Varying a nanobody against a SnoaL-like protein

The target is a bacterial SnoaL-like domain-containing protein: MLKQLTQDYIKAFGTKDINAISNMLCTDFTLCDPEIKKNAVNGIQGKEACLKAMQGIFDGCKALNFKARNIFVCENTTLIEFSLQIDSVLLEGVDIIEWEKSNETFLMKELRAYLDMPKG

The starting nanobody, numbered sequentially along its chain: QLQLQESGPGLVKPSETLSLTCTVSGGSVSAFFTYWGWIRQPPGKGLEWIGHIDLFGNTKYNPSLENRVTISVDTSKNQFSLKLSSVTAADTAVYYCARGFTYYSRYDHRGQGTLVTVSS

The two are predicted to dock like this:
Amino acid sequence: MLKQLTQDYIKAFGTKDINAISNMLCTDFTLCDPEIKKNAVNGIQGKEACLKAMQGIFDGCKALNFKARNIFVCENTTLIEFSLQIDSVLLEGVDIIEWEKSNETFLMKELRAYLDMPKG
Amino acid sequence: QLQLQESGPGLVKPSETLSLTCTVSGGSVSAFFTYWGWIRQPPGKGLEWIGHIDLFGNTKYNPSLENRVTISVDTSKNQFSLKLSSVTAADTAVYYCARGFTYYSRYDHRGQGTLVTVSS
Repeated sequence: MLKQLTQDYIKAFGTKDINAISNMLCTDFTLCDPEIKKNAVNGIQGKEACLKAMQGIFDGCKALNFKARNIFVCENTTLIEFSLQIDSVLLEGVDIIEWEKSNETFLMKELRAYLDMPKG
Repeated sequence: QLQLQESGPGLVKPSETLSLTCTVSGGSVSAFFTYWGWIRQPPGKGLEWIGHIDLFGNTKYNPSLENRVTISVDTSKNQFSLKLSSVTAADTAVYYCARGFTYYSRYDHRGQGTLVTVSS
């Protein structure tokens, strides 16, 4: 189940489908960036703020392509080994998603993005 | 389409504070994985990086300017700004605001630029 939900997220993000993403998030969802991880508490807190930050990426680019090399599942955690093309810029890294059970499905509780060092 | 537009006074007196605003349209200052920067080009010289800010308010400044520079973001107006204190004639330049991606070493969008002259 979680592998399919993770693939659904990848598709929703890659197609800029903010409504599909919204339906996948816990109300207290958090979105973290490796640069901020050093402070242990820093990330975007709350579903609405996280959606606004994702929408900011969508609005600021013409072409968006989000791909997984691998998807791993362990308990309620999934990992995406990803590439993200934003117009002419390529970002690569790992997304770690913590899922929370909700009724008969799961919602995303936290996403931690770990990006590779830039090449230039 | 993402657009960046610099605004502010074209003339500043020595010892005063240079203050510029960048208005972002077709995108959001709150976009994840992004940082917003200022660069300048003095007459007859190359581009000089001033600094940047991310959506969390984390700043990095050119060490040669850091004691005089403040960069800030106003999410309600979709703007970010530059203040450069104690200006001299050496601060006369064309000033550009720009967007970059976290973990990417260069800006992919830049404003038209605005000339700021420091003169009595």

Every structure and outcome here is a model's prediction, and none comes from an experiment.

Step 1. Per the model, Y104S in the binder's CDR3 probably lowers affinity for the target. Tyr104 only grazes the target's Pro118, yet with serine the nanobody cannot be placed reliably. So light a contact does not explain the loss.

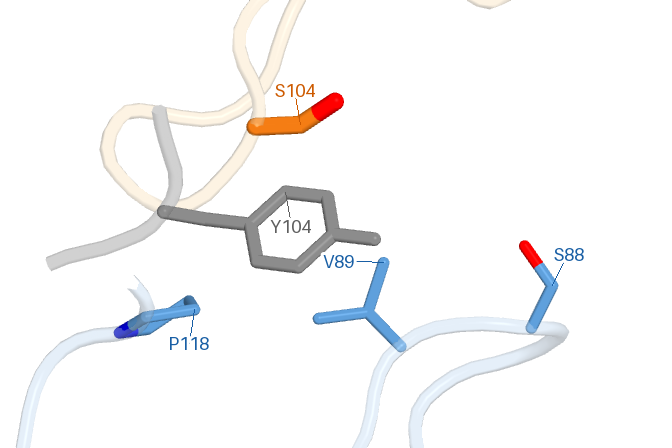
Y104S near target Val89 and Pro118, with the old side chain gray, the new one orange and target residues blue. The close-ups each come from a single predicted structure, whose polar contacts are dashed; the discussion ignores those that don't recur across predictions.

Step 2. Relative to the parent sequence, still the starting design, G27K with F33E is predicted to disfavor complex formation. In CDR1, Gly27 brushes target Asp59 and Gly60, while Phe33 rests on target Leu84, Ala113 and Leu115. The variant has no dependable pose. A charged glutamate probably suits that greasy patch poorly, though either substitution could be responsible.

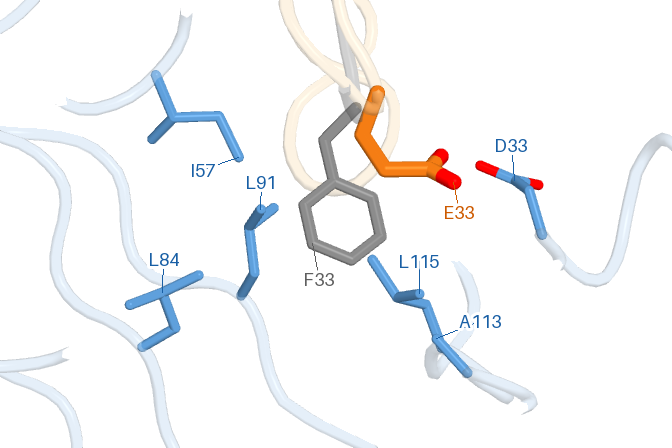
F33E, laid onto the parent's pose, among target Leu84, Ala113 and Leu115.

Step 3. Judged against the parent sequence, F56S with F101M confers diminished predicted binding. Phe56 in CDR2 lies against target Ile36, Gly43 and Ile44, and Phe101 in CDR3 covers target Ile86 and Val89. Without these rings the placement becomes uncertain, perhaps because less nonpolar surface can be buried.

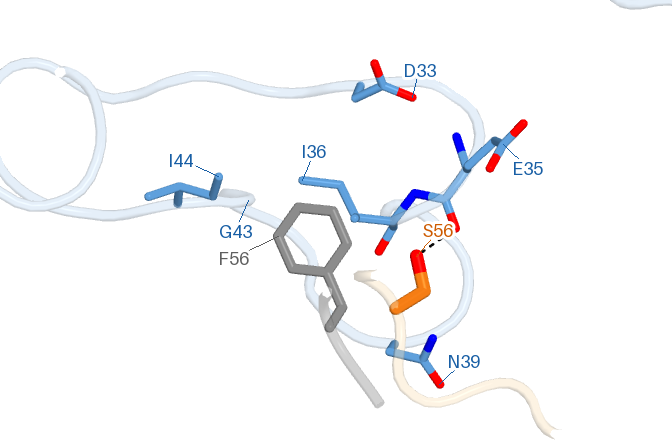
F56S beside target Ile36, Gly43 and Ile44.

Step 4. Next come F33I and F101L, and binding drops, per the model. Both binder positions stay hydrophobic, but no convincing pose emerges. Greasiness alone seems insufficient for at least one of the target patches, around Leu115 and Ile86, that the phenylalanines cover.

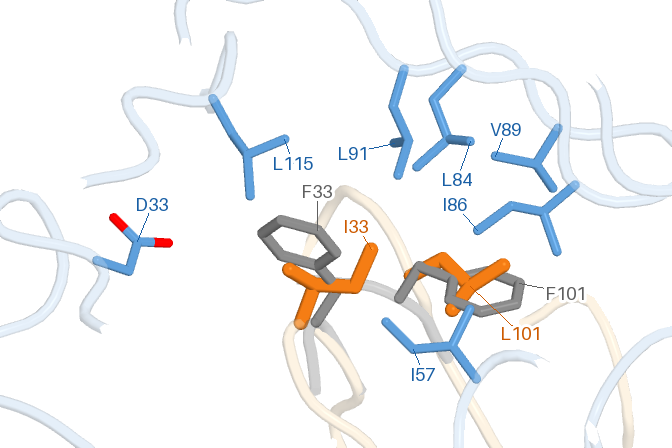
F33I and F101L with target Leu84, Ile86, Val89 and Leu115.

Step 5. What R99Y and Y103Q do to modelled binding is weaken it. In the parent's CDR3, Arg99 hydrogen-bonds to the backbone of target Gly60, and Tyr103 leans on target Glu35. Tyrosine may be unable to reproduce arginine's bond, but the variant's pose is too uncertain to tell.

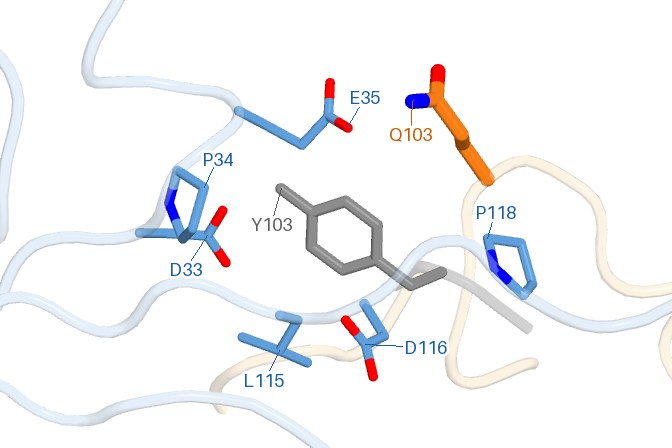
Y103Q, laid onto the parent's pose, near target Glu35 and Pro118.

Step 6. Per the model, Y103V probably does not alter affinity. Valine gives up the tyrosine's contact with target Glu35 and finds no steady replacement, suggesting that this contact matters little here. The parent sequence stays as it is.

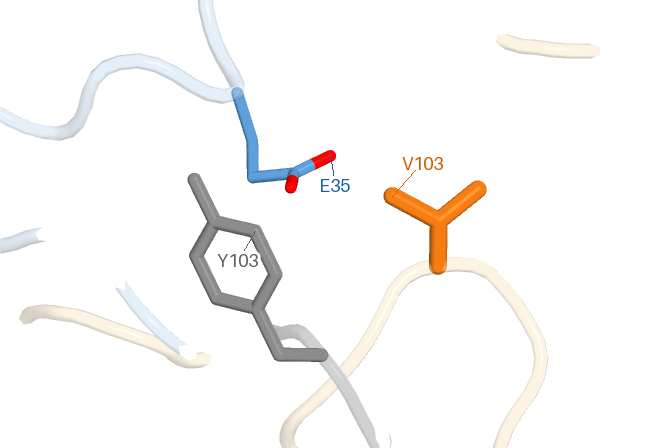
Y103V beside target Glu35, with the old binder laid onto the new pose.

Step 7. Relative to the parent sequence, F32W seems to favor complex formation in the model. Phe32 in CDR1 sits among target Leu31, Cys32, Asp33, Ile44, Ala53 and Ile57. Tryptophan keeps Leu31, Ile57 and the backbone hydrogen bond with Ala53, and trades the others for target Phe13, Met54, Leu111 and Ala113. The larger ring plausibly buries more hydrophobic surface. Binder Asn58 also meets target Asn39, and F32W is carried forward.

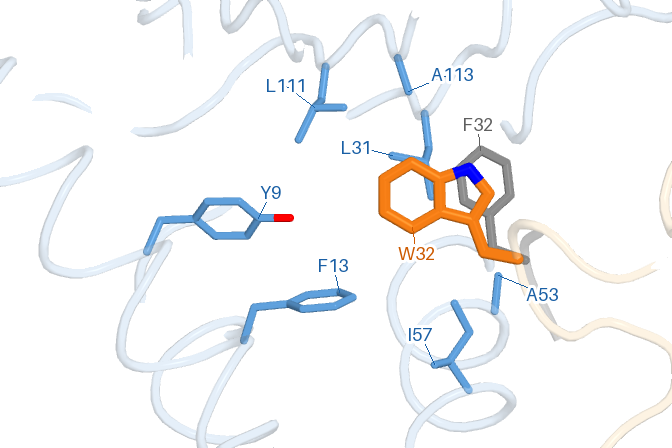
F32W among target Phe13, Leu31, Ala53, Ile57 and Leu111.

Step 8. Judged against this new parent sequence, W32F with T102K confers improved predicted binding. Phe32 resumes its earlier contacts. In CDR3, Thr102 hardly reaches target Leu91, whereas lysine lies along target Leu115 and forms salt bridges with Asp33 and Glu35. Nearby contacts shift too, with binder Tyr103 reaching target Pro118. The variant becomes the parent and differs from the start only by T102K, so the lysine earns the credit, probably by complementing the acidic loop.

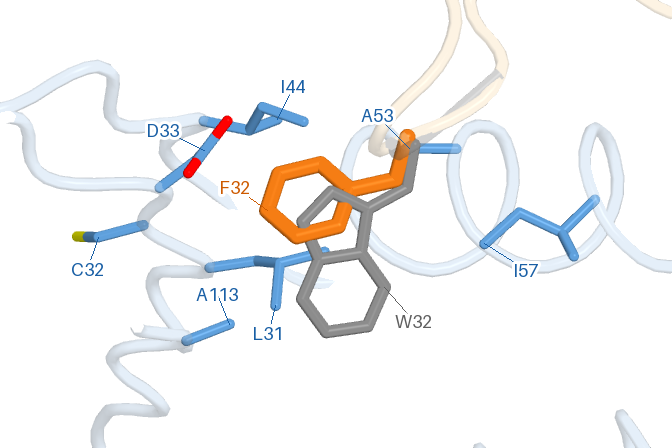
W32F among target Leu31, Ile44, Ala53 and Ile57.

Step 9. Next come L55V and K102N, and binding drops sharply, per the model. No reliable pose remains. Neutral asparagine cannot form salt bridges with target Asp33 and Glu35, and valine may fall short of target Ile44, where CDR2's Leu55 rests. Both losses could contribute.

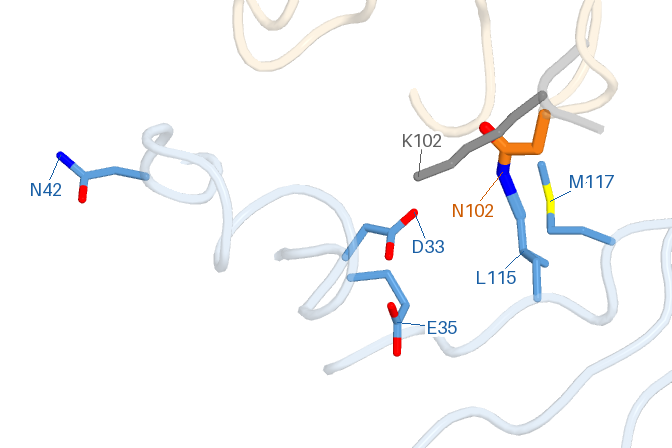
K102N near target Asp33, Glu35 and Leu115.

Step 10. What G26R and F101L do to predicted binding is weaken it. Arg26 in CDR1, like the glycine before it, only skims target Asp59. Leu101 keeps target Ile86 and Val89 but misses Leu91, which the parent's phenylalanine now reaches, and binder Lys102 loses its salt bridge to target Glu35. A looser CDR3 fit is plausible, although the substitutions are not separated.

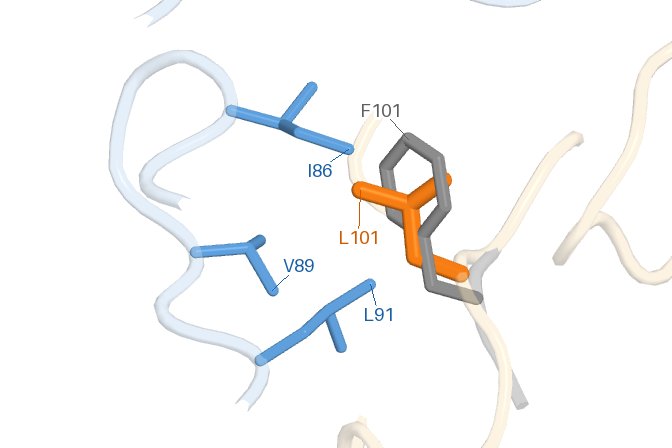
F101L against target Ile86, Val89 and Leu91.

Step 11. Per the model, G27R probably lowers affinity a great deal. Binder Gly27 makes only glancing contact with target Asp59 and Gly60, and arginine leaves the complex without a trustworthy pose. There may be no room for a long side chain, or CDR1 may need glycine's flexible backbone.

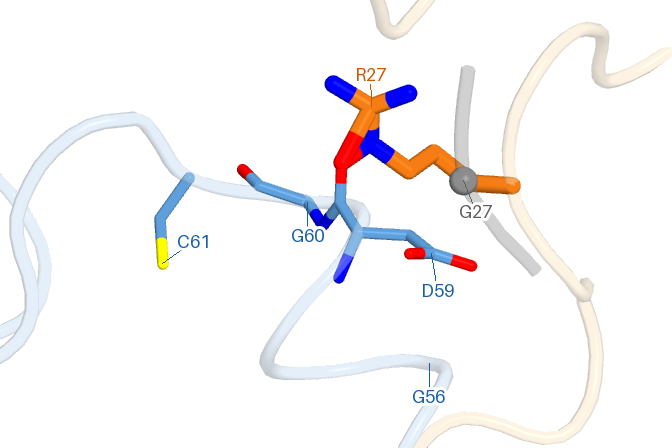
G27R beside target Asp59 and Gly60.

Step 12. Relative to the parent sequence, S30D with Y104S is predicted to disfavor complex formation strongly. Asp30 in CDR1 gains a salt bridge to target Lys52, which serine only brushes, while Ser104 loses the tyrosine's packing on target Val89. Y104S is a suspect given step 1, but the aspartate may carry its own cost.

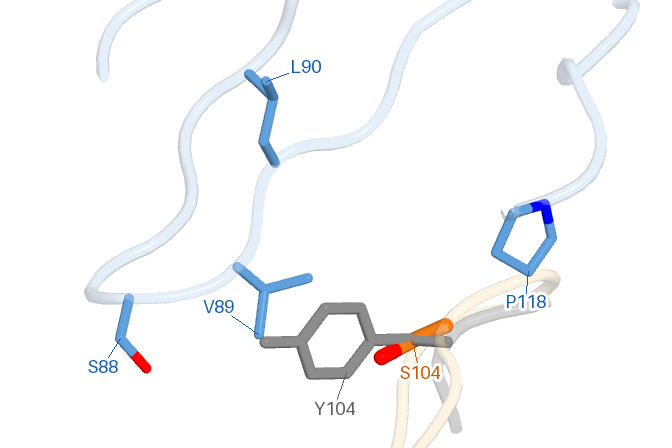
Y104S near target Ser88, Val89, Leu90 and Pro118.

Step 13. Judged against the parent sequence, K102R with Y104S confers diminished modelled binding. Arg102 keeps the salt bridge to target Asp33 and touches Ile36, but lets go of Glu35. Ser104 holds no lasting contact, and binder Phe56 leaves target Asp33. With Y104S present, this is no clean comparison of arginine and lysine.

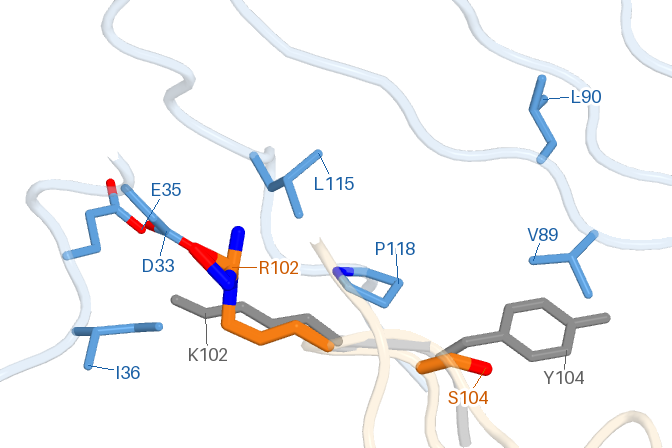
K102R and Y104S with target Asp33, Glu35, Ile36 and Val89.

Step 14. Next comes F32Y, and binding drops steeply, per the model. Tyr32 adds a hydrogen bond to the backbone of target Cys32 but no longer packs against Asp33 or Ile44. Binder Phe33 and Lys102 also slip off target Leu91 and Leu115, respectively. Since the larger tryptophan fares well here, the likely problem is a polar hydroxyl disturbing the fit in a mostly nonpolar pocket.

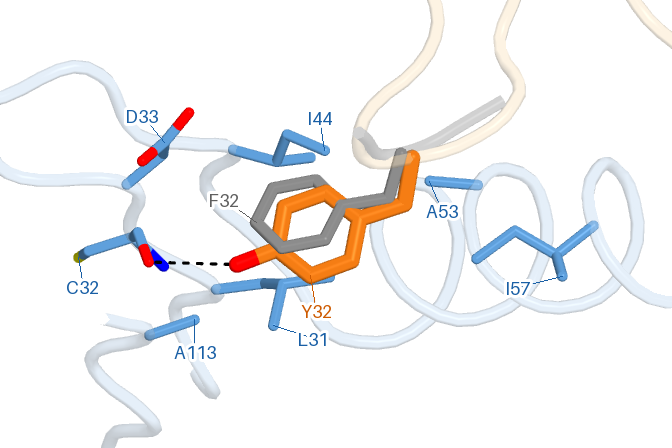
F32Y among target Leu31, Cys32, Ile44 and Ala53.

Step 15. What F33L and F56L do to predicted binding is strengthen it. Leu33 keeps target Asp33 and Leu115 while releasing Leu84, Leu91 and Ala113. Leu56 keeps target Gly43 and Ile44 while releasing Asp33 and Asn42. Binder Ser30 settles against target Lys52. The mostly reduced contacts do not explain the gain, and neither leucine can be credited alone. Both are carried forward.

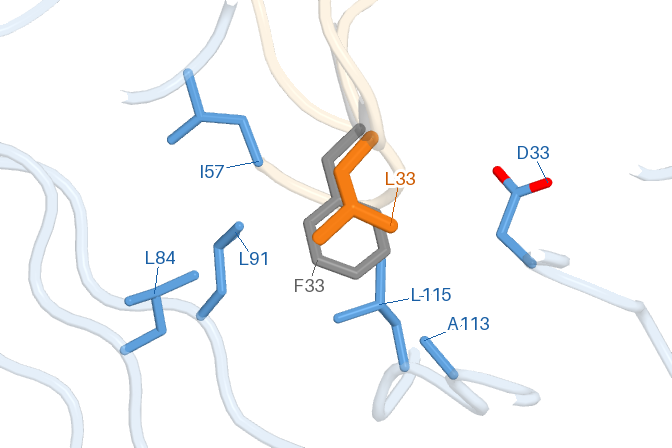
F33L near target Asp33, Leu84, Leu91 and Leu115.

Step 16. Per the model, S30T with A31Y probably lowers affinity substantially. In the parent's CDR1, Ser30 and Ala31 lie against a target helix at Lys52 and Gly56. The variant cannot be placed with confidence, possibly because tyrosine is too bulky for so close an approach.

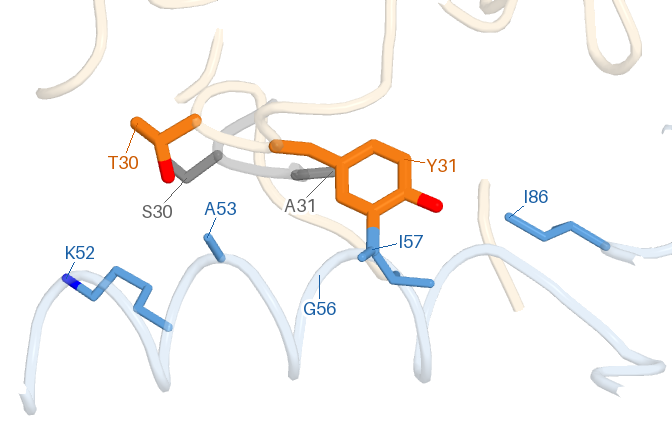
A31Y and S30T beside target Lys52, Ala53 and Gly56.

The best design comes from step 15 and carries F33L, F56L and T102K. Its predicted binding is far better than the start's, with moderate confidence in the modelled interface.

Its sequence: QLQLQESGPGLVKPSETLSLTCTVSGGSVSAFLTYWGWIRQPPGKGLEWIGHIDLLGNTKYNPSLENRVTISVDTSKNQFSLKLSSVTAADTAVYYCARGFKYYSRYDHRGQGTLVTVSS

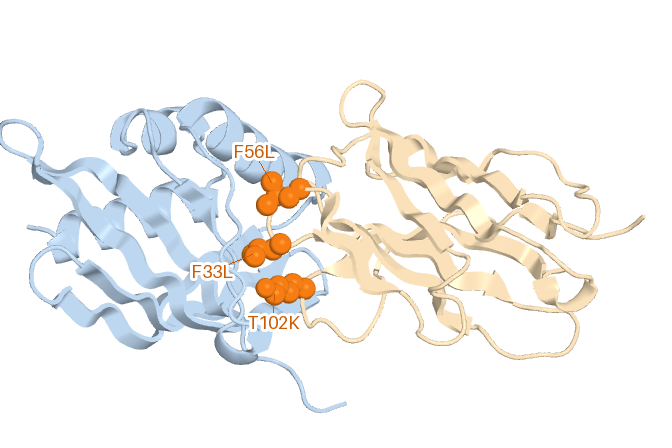
The whole final complex, with the target pale blue, the binder pale orange and side chains that differ from the start as orange spheres.

The predictions favor a binder that combines hydrophobic anchors with a well-placed positive charge. Binder position 32 wants phenylalanine or tryptophan in the pocket around target Leu31, Ala53 and Ile57, though only phenylalanine is tested alongside Lys102. That lysine pairs with target Asp33 and Glu35. Binder Phe101 and Tyr104 supply aromatic rings around target Val89, Arg99 bonds to the backbone of target Gly60, and leucines together suit binder positions 33 and 56.

The predictions argue against tyrosine at binder position 32, arginine at 27 and serine at 104. Less firmly, because the evidence comes from paired substitutions, they discourage a charge at 33, bulk at 31, and losing either the ring at 101 or the charge at 102.